# Mutations in an antibody Fv modelled against kilB

Target, protein kilB from Actinomycetes (possibly a single domain of it): MAGDLWTPVASMVGVAVGGGLTYLTQRTTQRAADRAEERRRAAALAEERRAEHIRTVLEFVRCALEAEGVAHARPPRWEVGDEWYRTARPAMDGLRIAENGVQLLCAPGLHAPATAYARALNQAVWQESDGTGLAERLEPFKAEFLAAARRGLS

Starting antibody Fv: VH: EVQLVESGGGLVQPGGSLRLSCAASGYTAKYYIMNWVRQAPGKGLEWVGDILNKFDLINYNQNFKDRFTISRDKSKNTAYLQMNSLRAEDTAVYYCARIDWDEDTPDLPLYWGQGTLVTVSS VL: DIQMTQSPSSLSASVGDRVTITCRASESIIISLKRDLNWFQQKPGKAPKLLIYSASSLESGVPSRFSGSGSGTDFTLTISSLQPEDFATYYCHQNNSFFWAFGQGTKVEIK

In silico complex, binder last:
């Protein structure tokens, strides 16, 4: 009778020790899971920013090539409202918007190269005195921009 | 501390020429645009043009492109405004103003000089 | 080419008055990090002083009674309680990376 009651006490000690070890193991496992989720979340955010950077750079390059094409197609004389102007104005507006996109969405190291390239294109389209060596004159600006863009992807 | 100092202003007769200088001291950003701005007596501010130090790329206000030339001397950290065929309406205080681009200064710091007076009068 | 039109050209006001100056651009201004739309204060014989940049951002050291607002083509400079040192000429200014343009100015005079 009395011995039977003390057998449960020994069992309760075993349960308490096992419960304590289970609790500590669960805390350690939960902390590891939390750290793993934080790393995955950080990696996903980094990949999103990299993709946004690439899209912004590619959009700027697309607008820059369109502006260069418009500059090559410029007639010796043109007037506001003529056929060439109606093509050139939207192209240059698009370039200005894309340049602002670089300012808003890309690292500071890309900002000045983008602005310099956009200004060179604007001059080629509107303020060019002659068309001699247009691609050669634009190449240094394009190269500087692309070099800066590649550095920002690291 | 960046400082801009204009010089070369003075009295000149109509049809004459004058070269203004804008000397910069202190920090020099990798990229900057130096602007020229003028103000006739009692009148507003008028942008004349600018020069980007990268490849010395120059933009003009179309009203001035035939008579004014912007340039710079890299070795002296100085920008120039060459004014030719001067007229009475070119009488103004001429300012230089610089915007810097650097990886470390994304706010695009803006600096002004104190101005130099050009008077075109017979 | 973007043209900037200020209103009014001049105004008379007393110390403590609320002053509002407007600026209209001939084309929409995209606000970014590059000081696209700015307000300057100028006193006689001095260079312009930047008050507000990027439409609404207060330049360091400028009193909080100055504020800017607006977007697109319509922008406003407000002085909430005019002080004696605020009697000056005010200019709006745009910077689109290709060129600068100023409004014609608004002279704020003592009544």
């Amino acid at each position: 009778m009395a011995g039977d009651l003390w057998t449960p006490v020994a069992s309760m000690v075993g349960v308490a020790v096992g419960g304590g070890l289970t609790y500590l193991t669960q805390r350690t496992t939960q902390r590891a899971a939390d750290r793993a989720e934080e790393r995955r979340r950080a990696a996903a955010l980094a990949e999103e920013r990299r993709a946004e950077h690439i899209r912004t750079v590619l959009e700027f390059v697309r607008c820059a090539l369109e502006a260069e094409g418009v500059a090559h197609a410029r007639p010796p004389r043109w007037e506001v409202g003529d056929e060439w102007y109606r093509t050139a104005r939207p192209a240059m507006d698009g370039l200005r918007i894309a340049e602002n996109g670089v300012q808003l969405l890309c690292a500071p190291g890309l900002h000045a190269p983008a602005t310099a390239y956009a200004r060179a294109l604007n001059q080629a389209v509107w303020q060019e005195s002659d068309g001699t060596g247009l691609a050669e004159r634009l190449e240094p600006f394009k190269a500087e921009f692309l070099a800066a863009a590649r550095r920002g992807l690291s | 501390e960046v400082q801009l100092v204009e010089s070369g202003g003075g009295l000149v007769q109509p049809g004459g020429s004058l070269r203004l200088s804008c000397a910069a001291s202190g920090y020099t950003a990798k990229y900057y645009i130096m602007n020229w701005v003028r103000q006739a007596p009692g009148k507003g501010l008028e942008w004349v043009g600018d020069i980007l130090n990268k490849f010395d790329l120059i933009n003009y206000n179309q009203n001035f492109k035939d008579r004014f030339t912007i340039s710079r001397d890299k070795s002296k950290n100085t920008a120039y405004l060459q004014m030719n065929s001067l007229r009475a309406e070119d009488t103004a205080v001429y300012y230089c103003a610089r915007i810097d681009w650097d990886e470390d200064t994304p706010d695009l710091p803006l600096y002004w000089g104190q101005g130099t007076l050009v008077t075109v009068s017979s | 080419d973007i043209q900037m039109t200020q209103s009014p050209s001049s105004l008379s006001a007393s110390v403590g008055d609320r002053v509002t100056i407007t600026c209209r651009a001939s084309e929409s201004i995209i606000i970014s990090l590059k000081r696209d739309l700015n307000w300057f204060q100028q006193k006689p014989g001095k260079a312009p002083k930047l008050l507000i940049y990027s439409a609404s951002s207060l330049e360091s050291g400028v009193p909080s009674r100055f504020s800017g607002s607006g977007s697109g083509t319509d922008f406003t400079l407000t002085i909430s309680s005019l002080q004696p040192e605020d009697f000056a000429t005010y200019y709006c200014h745009q910077n689109n990376s290709f060129f600068w343009a100023f409004g014609q100015g608004t002279k704020v005079e003592i009544k």

The site is a largely helical surface of kilB. In the starting model, VH covers target Ala112, Ala116, Arg119 and Phe141, while VL reaches Arg96, Glu99, Asn100 and Leu104. Antibody residues are labelled VH or VL and numbered sequentially along each chain, and unlabelled residues belong to the target.

All structures and binding effects described here are computed, not measured. Each variant is compared with the parent sequence, meaning the best design up to that point.

## VL I30L

VL I30L, in CDR-L1, is predicted to neither help nor hurt binding. Leucine rests against Asn100 as isoleucine does, suggesting that this contact tolerates either branching pattern. The mutation is not kept.

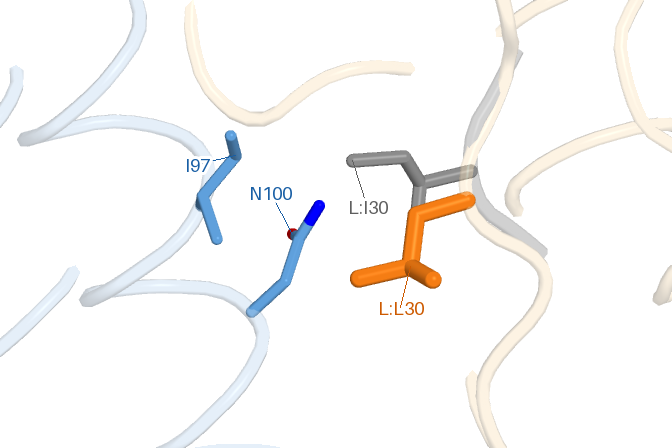
VL I30L near target Ile97 and Asn100, with the old side chain in gray, the new one in orange and target residues in blue. Only one of the repeated predictions is pictured each time, with dashes for its possible hydrogen bonds; the discussion ignores those that don't recur across predictions.

## VH E103D

The VH E103D variant's predicted affinity for the target is maintained. This CDR-H3 residue lies against Gly109 before and after the mutation, which shortens the side chain but preserves its negative charge. The parent sequence keeps glutamate.

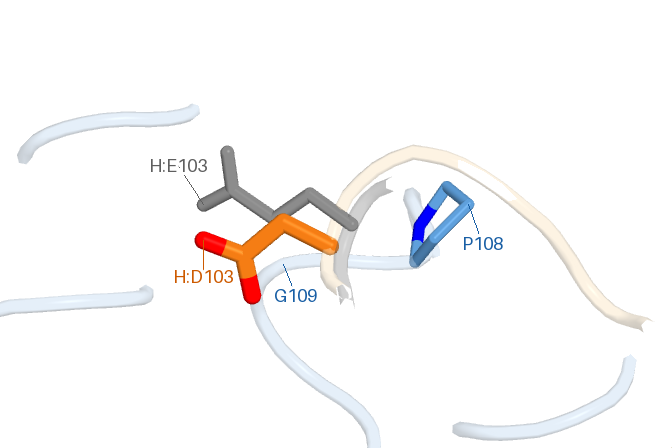
VH E103D near target Pro108 and Gly109.

## VH I58V

With VH I58V, modelled binding appears unaffected. Both side chains at this CDR-H2 position only graze Gln123 and Gln127, so removing one carbon probably costs little. The parent sequence stands.

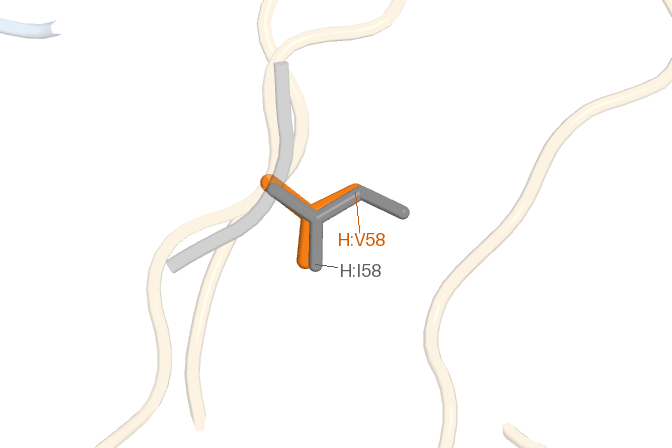
VH I58V, with no target residue close enough to be drawn.

## VH K30R

After VH K30R, the computed interface is plausibly as stable as before. In CDR-H1, VH Lys30 sits near the similarly charged Arg151, whereas the new arginine forms a salt bridge with Glu144. The pairing looks favorable but brings no clear gain, perhaps because water competes for both charges. Lysine is retained.

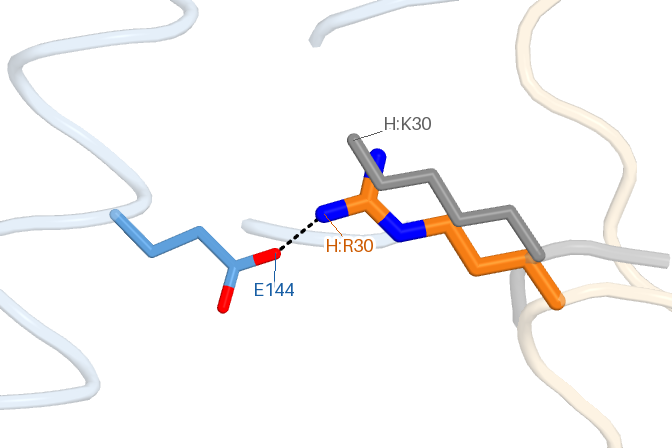
VH K30R beside target Glu144.

## VH L57Y

VH L57Y is predicted to hurt binding severely. VH Leu57, in CDR-H2, nestles among Arg119, Ala120, Gln123 and Phe141, but the tyrosine variant cannot be placed reliably on the target. A larger, rigid ring with a polar hydroxyl may not fit this space, although there is no dependable structure to confirm it. The variant is discarded.

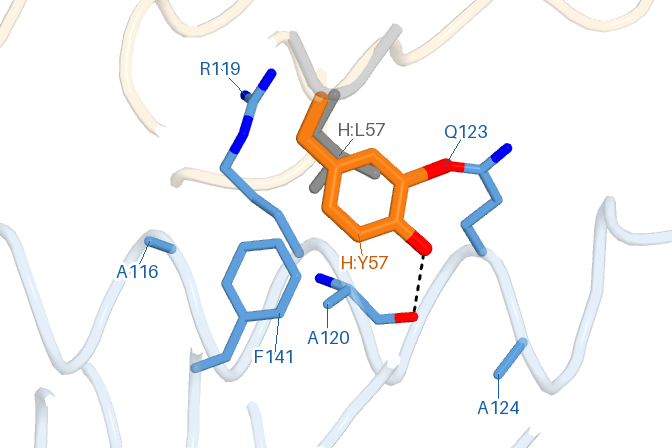
VH L57Y among target Ala116, Arg119, Ala120, Gln123, Ala124 and Phe141.

## VH K54H

The VH K54H variant's predicted affinity decreases. In CDR-H2, lysine only brushes Glu144, while histidine presses against it. The hydrogen bond from VH Tyr31 to Glu144 disappears, as does the contact of VH Leu57 with Ala120. The mostly neutral ring may disturb its neighbors while giving up lysine's attraction to the acid. Lysine stays.

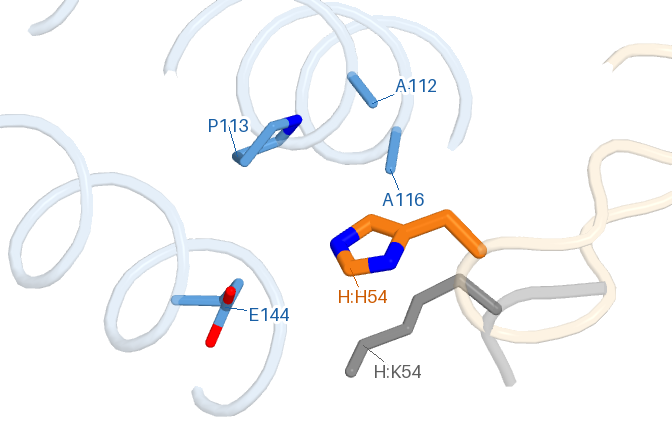
VH K54H near target Ala112, Pro113, Ala116 and Glu144.

## VH D50E

In the presence of VH D50E, predicted binding appears essentially unchanged. Like aspartate, glutamate at this CDR-H2 position forms a salt bridge with Arg119, though the antibody shifts on the target. New hydrogen bonds to Gln127 and Tyr85 appear, while the VH Tyr31 bond to Glu144 and the VL Glu27 salt bridge to Arg96 are lost. These exchanges seem to balance, and the mutation is not adopted.

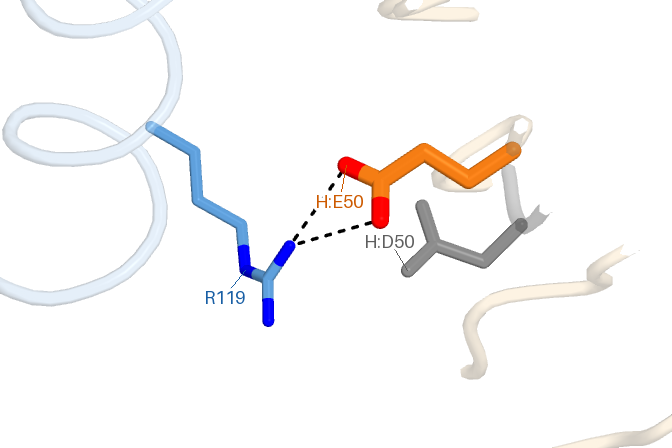
VH D50E beside target Arg119.

## VH D50Q

The modelled interface after VH D50Q is plausibly far less stable. Glutamine cannot form the salt bridge that aspartate makes with Arg119, and the variant has no trustworthy bound arrangement. Because the similarly sized glutamate is tolerated, the lost negative charge is the likely cause. Aspartate remains.

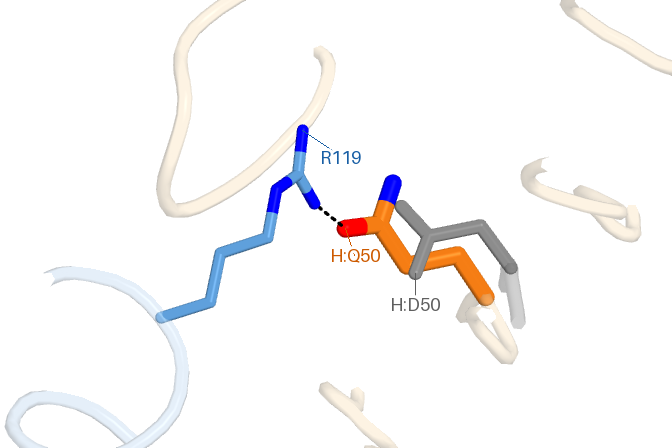
VH D50Q beside target Arg119.

## VL R35G

VL R35G is predicted to help binding greatly. Neither arginine nor glycine at this CDR-L1 position makes lasting contact with the target, so the effect is probably indirect. VL Leu33 replaces VL Ser32 against Leu104, and VL Glu27 loses its salt bridge to Arg96. Glycine permits backbone angles that other residues disfavor and may let the loop settle better, but the contacts alone do not explain so large a gain. This variant becomes the parent sequence.

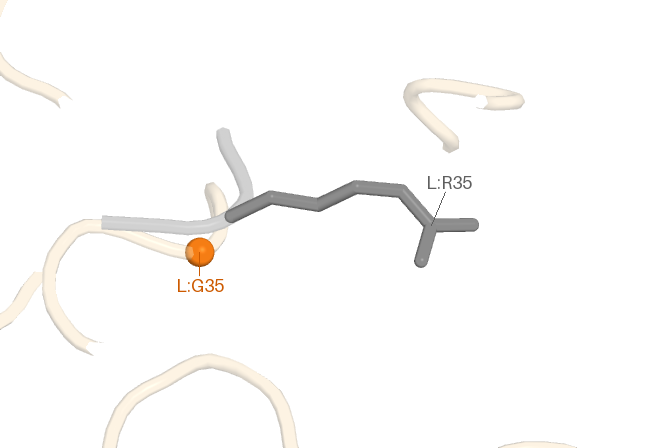
VL R35G, with no target residue near enough to be shown.

## VH E103S

The VH E103S variant's computed affinity decreases. In the current parent sequence, this glutamate only skims Pro108 and Gly109, whereas serine sits against Pro108 in a shifted complex. Hydrogen bonds to Gln127 form, but VH Trp101 leaves His111 for Ala116 and VH Tyr31 leaves Pro113. Since aspartate was tolerated earlier, an acidic side chain may help position CDR-H3, even without a salt bridge to the target. The mutation is dropped.

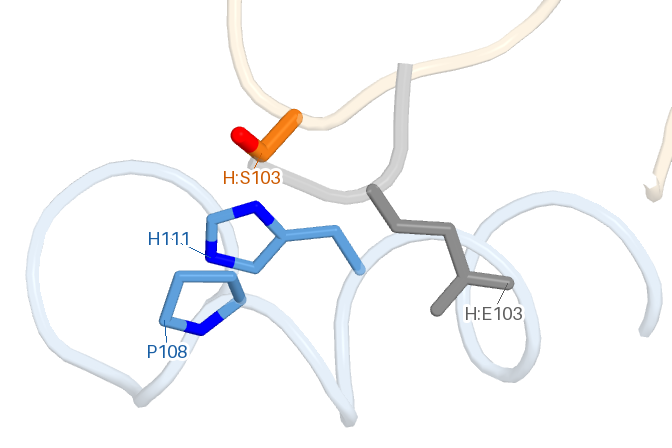
VH E103S near target Pro108 and His111, with the old binder superimposed on the new pose.

## VL L33W

With VL L33W, predicted binding appears diminished. This CDR-L1 residue trades leucine's hydrophobic contact with Leu104 for a tryptophan hydrogen bond to the backbone of Gln103, and VH Lys54 gains a salt bridge to Glu144. The bulky indole may be harder for the loop to accommodate than these polar contacts are worth. The parent sequence is unchanged.

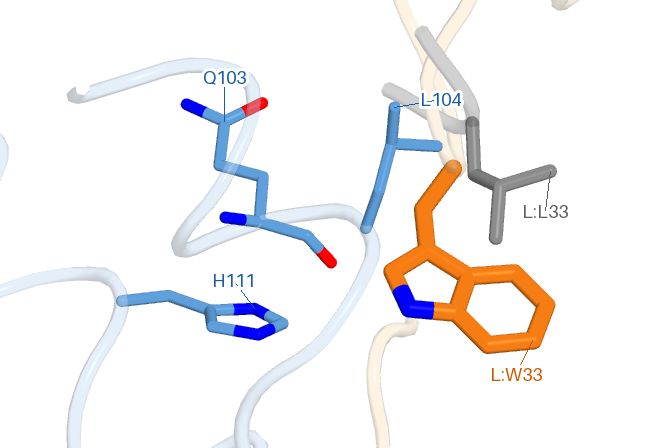
VL L33W near target Gln103, Leu104 and His111.

## VL I30L on the R35G background

After VL I30L in the current parent sequence, the modelled interface is plausibly as stable as before. VL Ile30 now lies against Ile97, and leucine preserves that hydrophobic contact. The isomers again seem interchangeable, and isoleucine is kept.

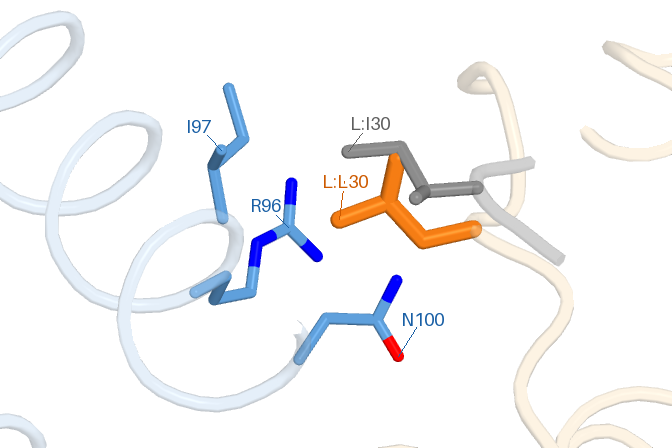
VL I30L near target Arg96, Ile97 and Asn100.

## VH T105Q

VH T105Q is predicted to hurt binding substantially. This CDR-H3 threonine has only a marginal contact with Pro108, and glutamine has no persistent one. So small a change in contacts does not account for the loss, though the short, branched threonine may support the loop's shape. The variant is set aside.

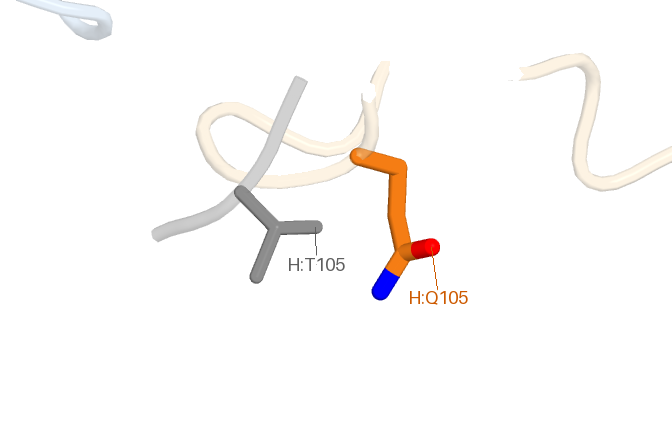
VH T105Q, with the old binder superimposed on the new pose and no target residue close enough to be drawn.

## VL L33G

The VL L33G variant's predicted affinity increases. Glycine gives up leucine's contact with Leu104, and the antibody repositions. VH Leu52 now packs against Arg119, the VH Ile58 backbone hydrogen-bonds to Gln127, and VH Asn59 hydrogen-bonds to Asn122. VH Lys30 moves away from the like charge of Arg151, while VH Tyr31 releases Ala112 and Pro113.

Together with the tryptophan result, this suggests that less bulk or more flexibility at VL position 33 lets CDR-H2 seat better. The variant becomes the parent sequence, carrying VL R35G and L33G.

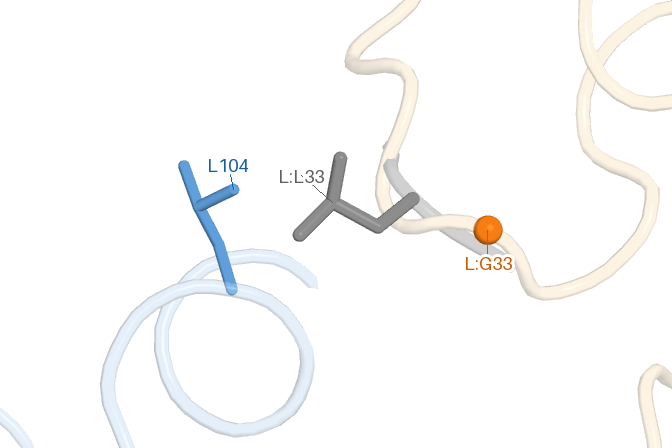
VL L33G near target Leu104.

## VH F55W

In the presence of VH F55W, modelled binding appears unaffected. Tryptophan preserves this CDR-H2 residue's contact with Phe141 and also reaches Ala116, while VH Tyr31 replaces VH Glu103 against Ala112. Either aromatic ring seems adequate, and phenylalanine is retained.

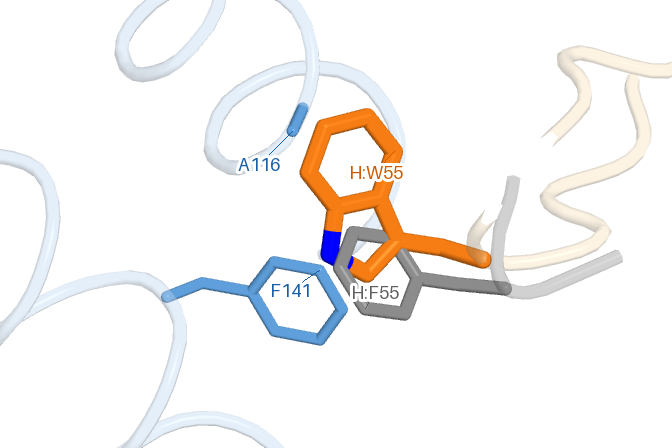
VH F55W beside target Ala116 and Phe141.

## VL F98V

The predicted interface after VL F98V is plausibly much less stable. In CDR-L3, VL Phe98 fills a space lined by Met92, Leu95, Arg96, Ala118 and Asn122, whereas valine reaches only Arg119 and Asn122. Contacts of VH Ile58 and VH Tyr60 with Gln127 also disappear. Valine is probably too small to cover the hydrophobic surface, and gains elsewhere, including a VH Lys54 salt bridge to Glu144, do not compensate. The mutation is rejected.

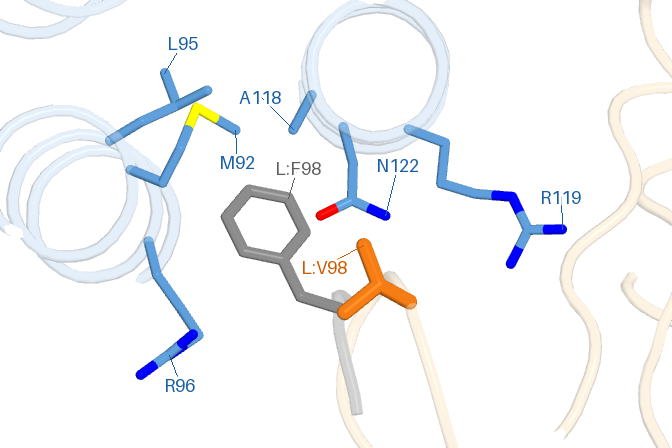
VL F98V among target Met92, Leu95, Arg96, Ala118, Arg119 and Asn122.

## VL F99L

VL F99L is predicted to hurt binding. This CDR-L3 phenylalanine lies against Arg96, while leucine only glances off Arg119, Asn122 and Gln127. VH Tyr31 regains contacts, but CDR-H2 loses the Arg119, Asn122 and Gln127 interactions acquired with VL L33G. An aromatic face can pair favorably with arginine in a way that leucine cannot, which may explain the difference. Phenylalanine stays.

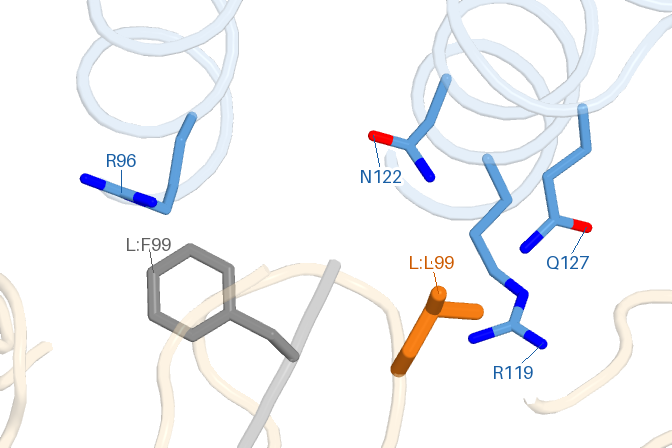
VL F99L near target Arg96, Arg119, Asn122 and Gln127.

## Final design

The best design overall carries VL R35G and L33G, with VH unchanged. Its interface is modelled with confidence, and its predicted binding is far better than that of the starting Fv.

Final sequence: VH: EVQLVESGGGLVQPGGSLRLSCAASGYTAKYYIMNWVRQAPGKGLEWVGDILNKFDLINYNQNFKDRFTISRDKSKNTAYLQMNSLRAEDTAVYYCARIDWDEDTPDLPLYWGQGTLVTVSS VL: DIQMTQSPSSLSASVGDRVTITCRASESIIISGKGDLNWFQQKPGKAPKLLIYSASSLESGVPSRFSGSGSGTDFTLTISSLQPEDFATYYCHQNNSFFWAFGQGTKVEIK

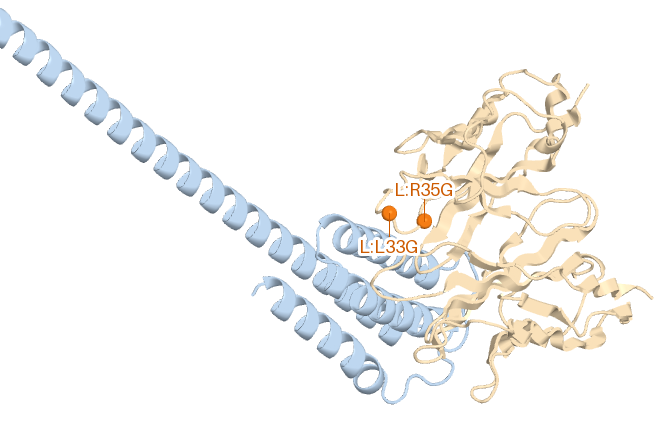
The final complex, with the target in pale blue, the binder in pale orange and the positions that differ from the start as orange spheres.

## What kilB wants from a binder

The predictions favor an interface built around Arg119 and Arg96. At Arg119, they call for an acid at VH position 50, either aspartate or glutamate, with VH Ile33, Leu52 and Leu57 packing alongside. On the other side, they favor phenylalanine at VL position 98 to cover Met92, Leu95 and Ala118, and at VL position 99 to meet Arg96. VH position 55 accepts phenylalanine or tryptophan against Phe141, and CDR-H2 adds hydrogen bonds to Asn122, Gln123 and Gln127.

The models also prefer glycine at VL positions 33 and 35, probably for the freedom it gives CDR-L1. Conservative substitutions at VL position 30 and VH positions 30 and 58 make little predicted difference.

The predictions argue against neutralizing VH Asp50 or Glu103, enlarging VH Leu57 to tyrosine or VL residue 33 to tryptophan, and replacing either CDR-L3 phenylalanine with a smaller aliphatic residue. They also favor keeping VH Lys54 and Thr105, whose sparse target contacts understate the modelled cost of replacing them.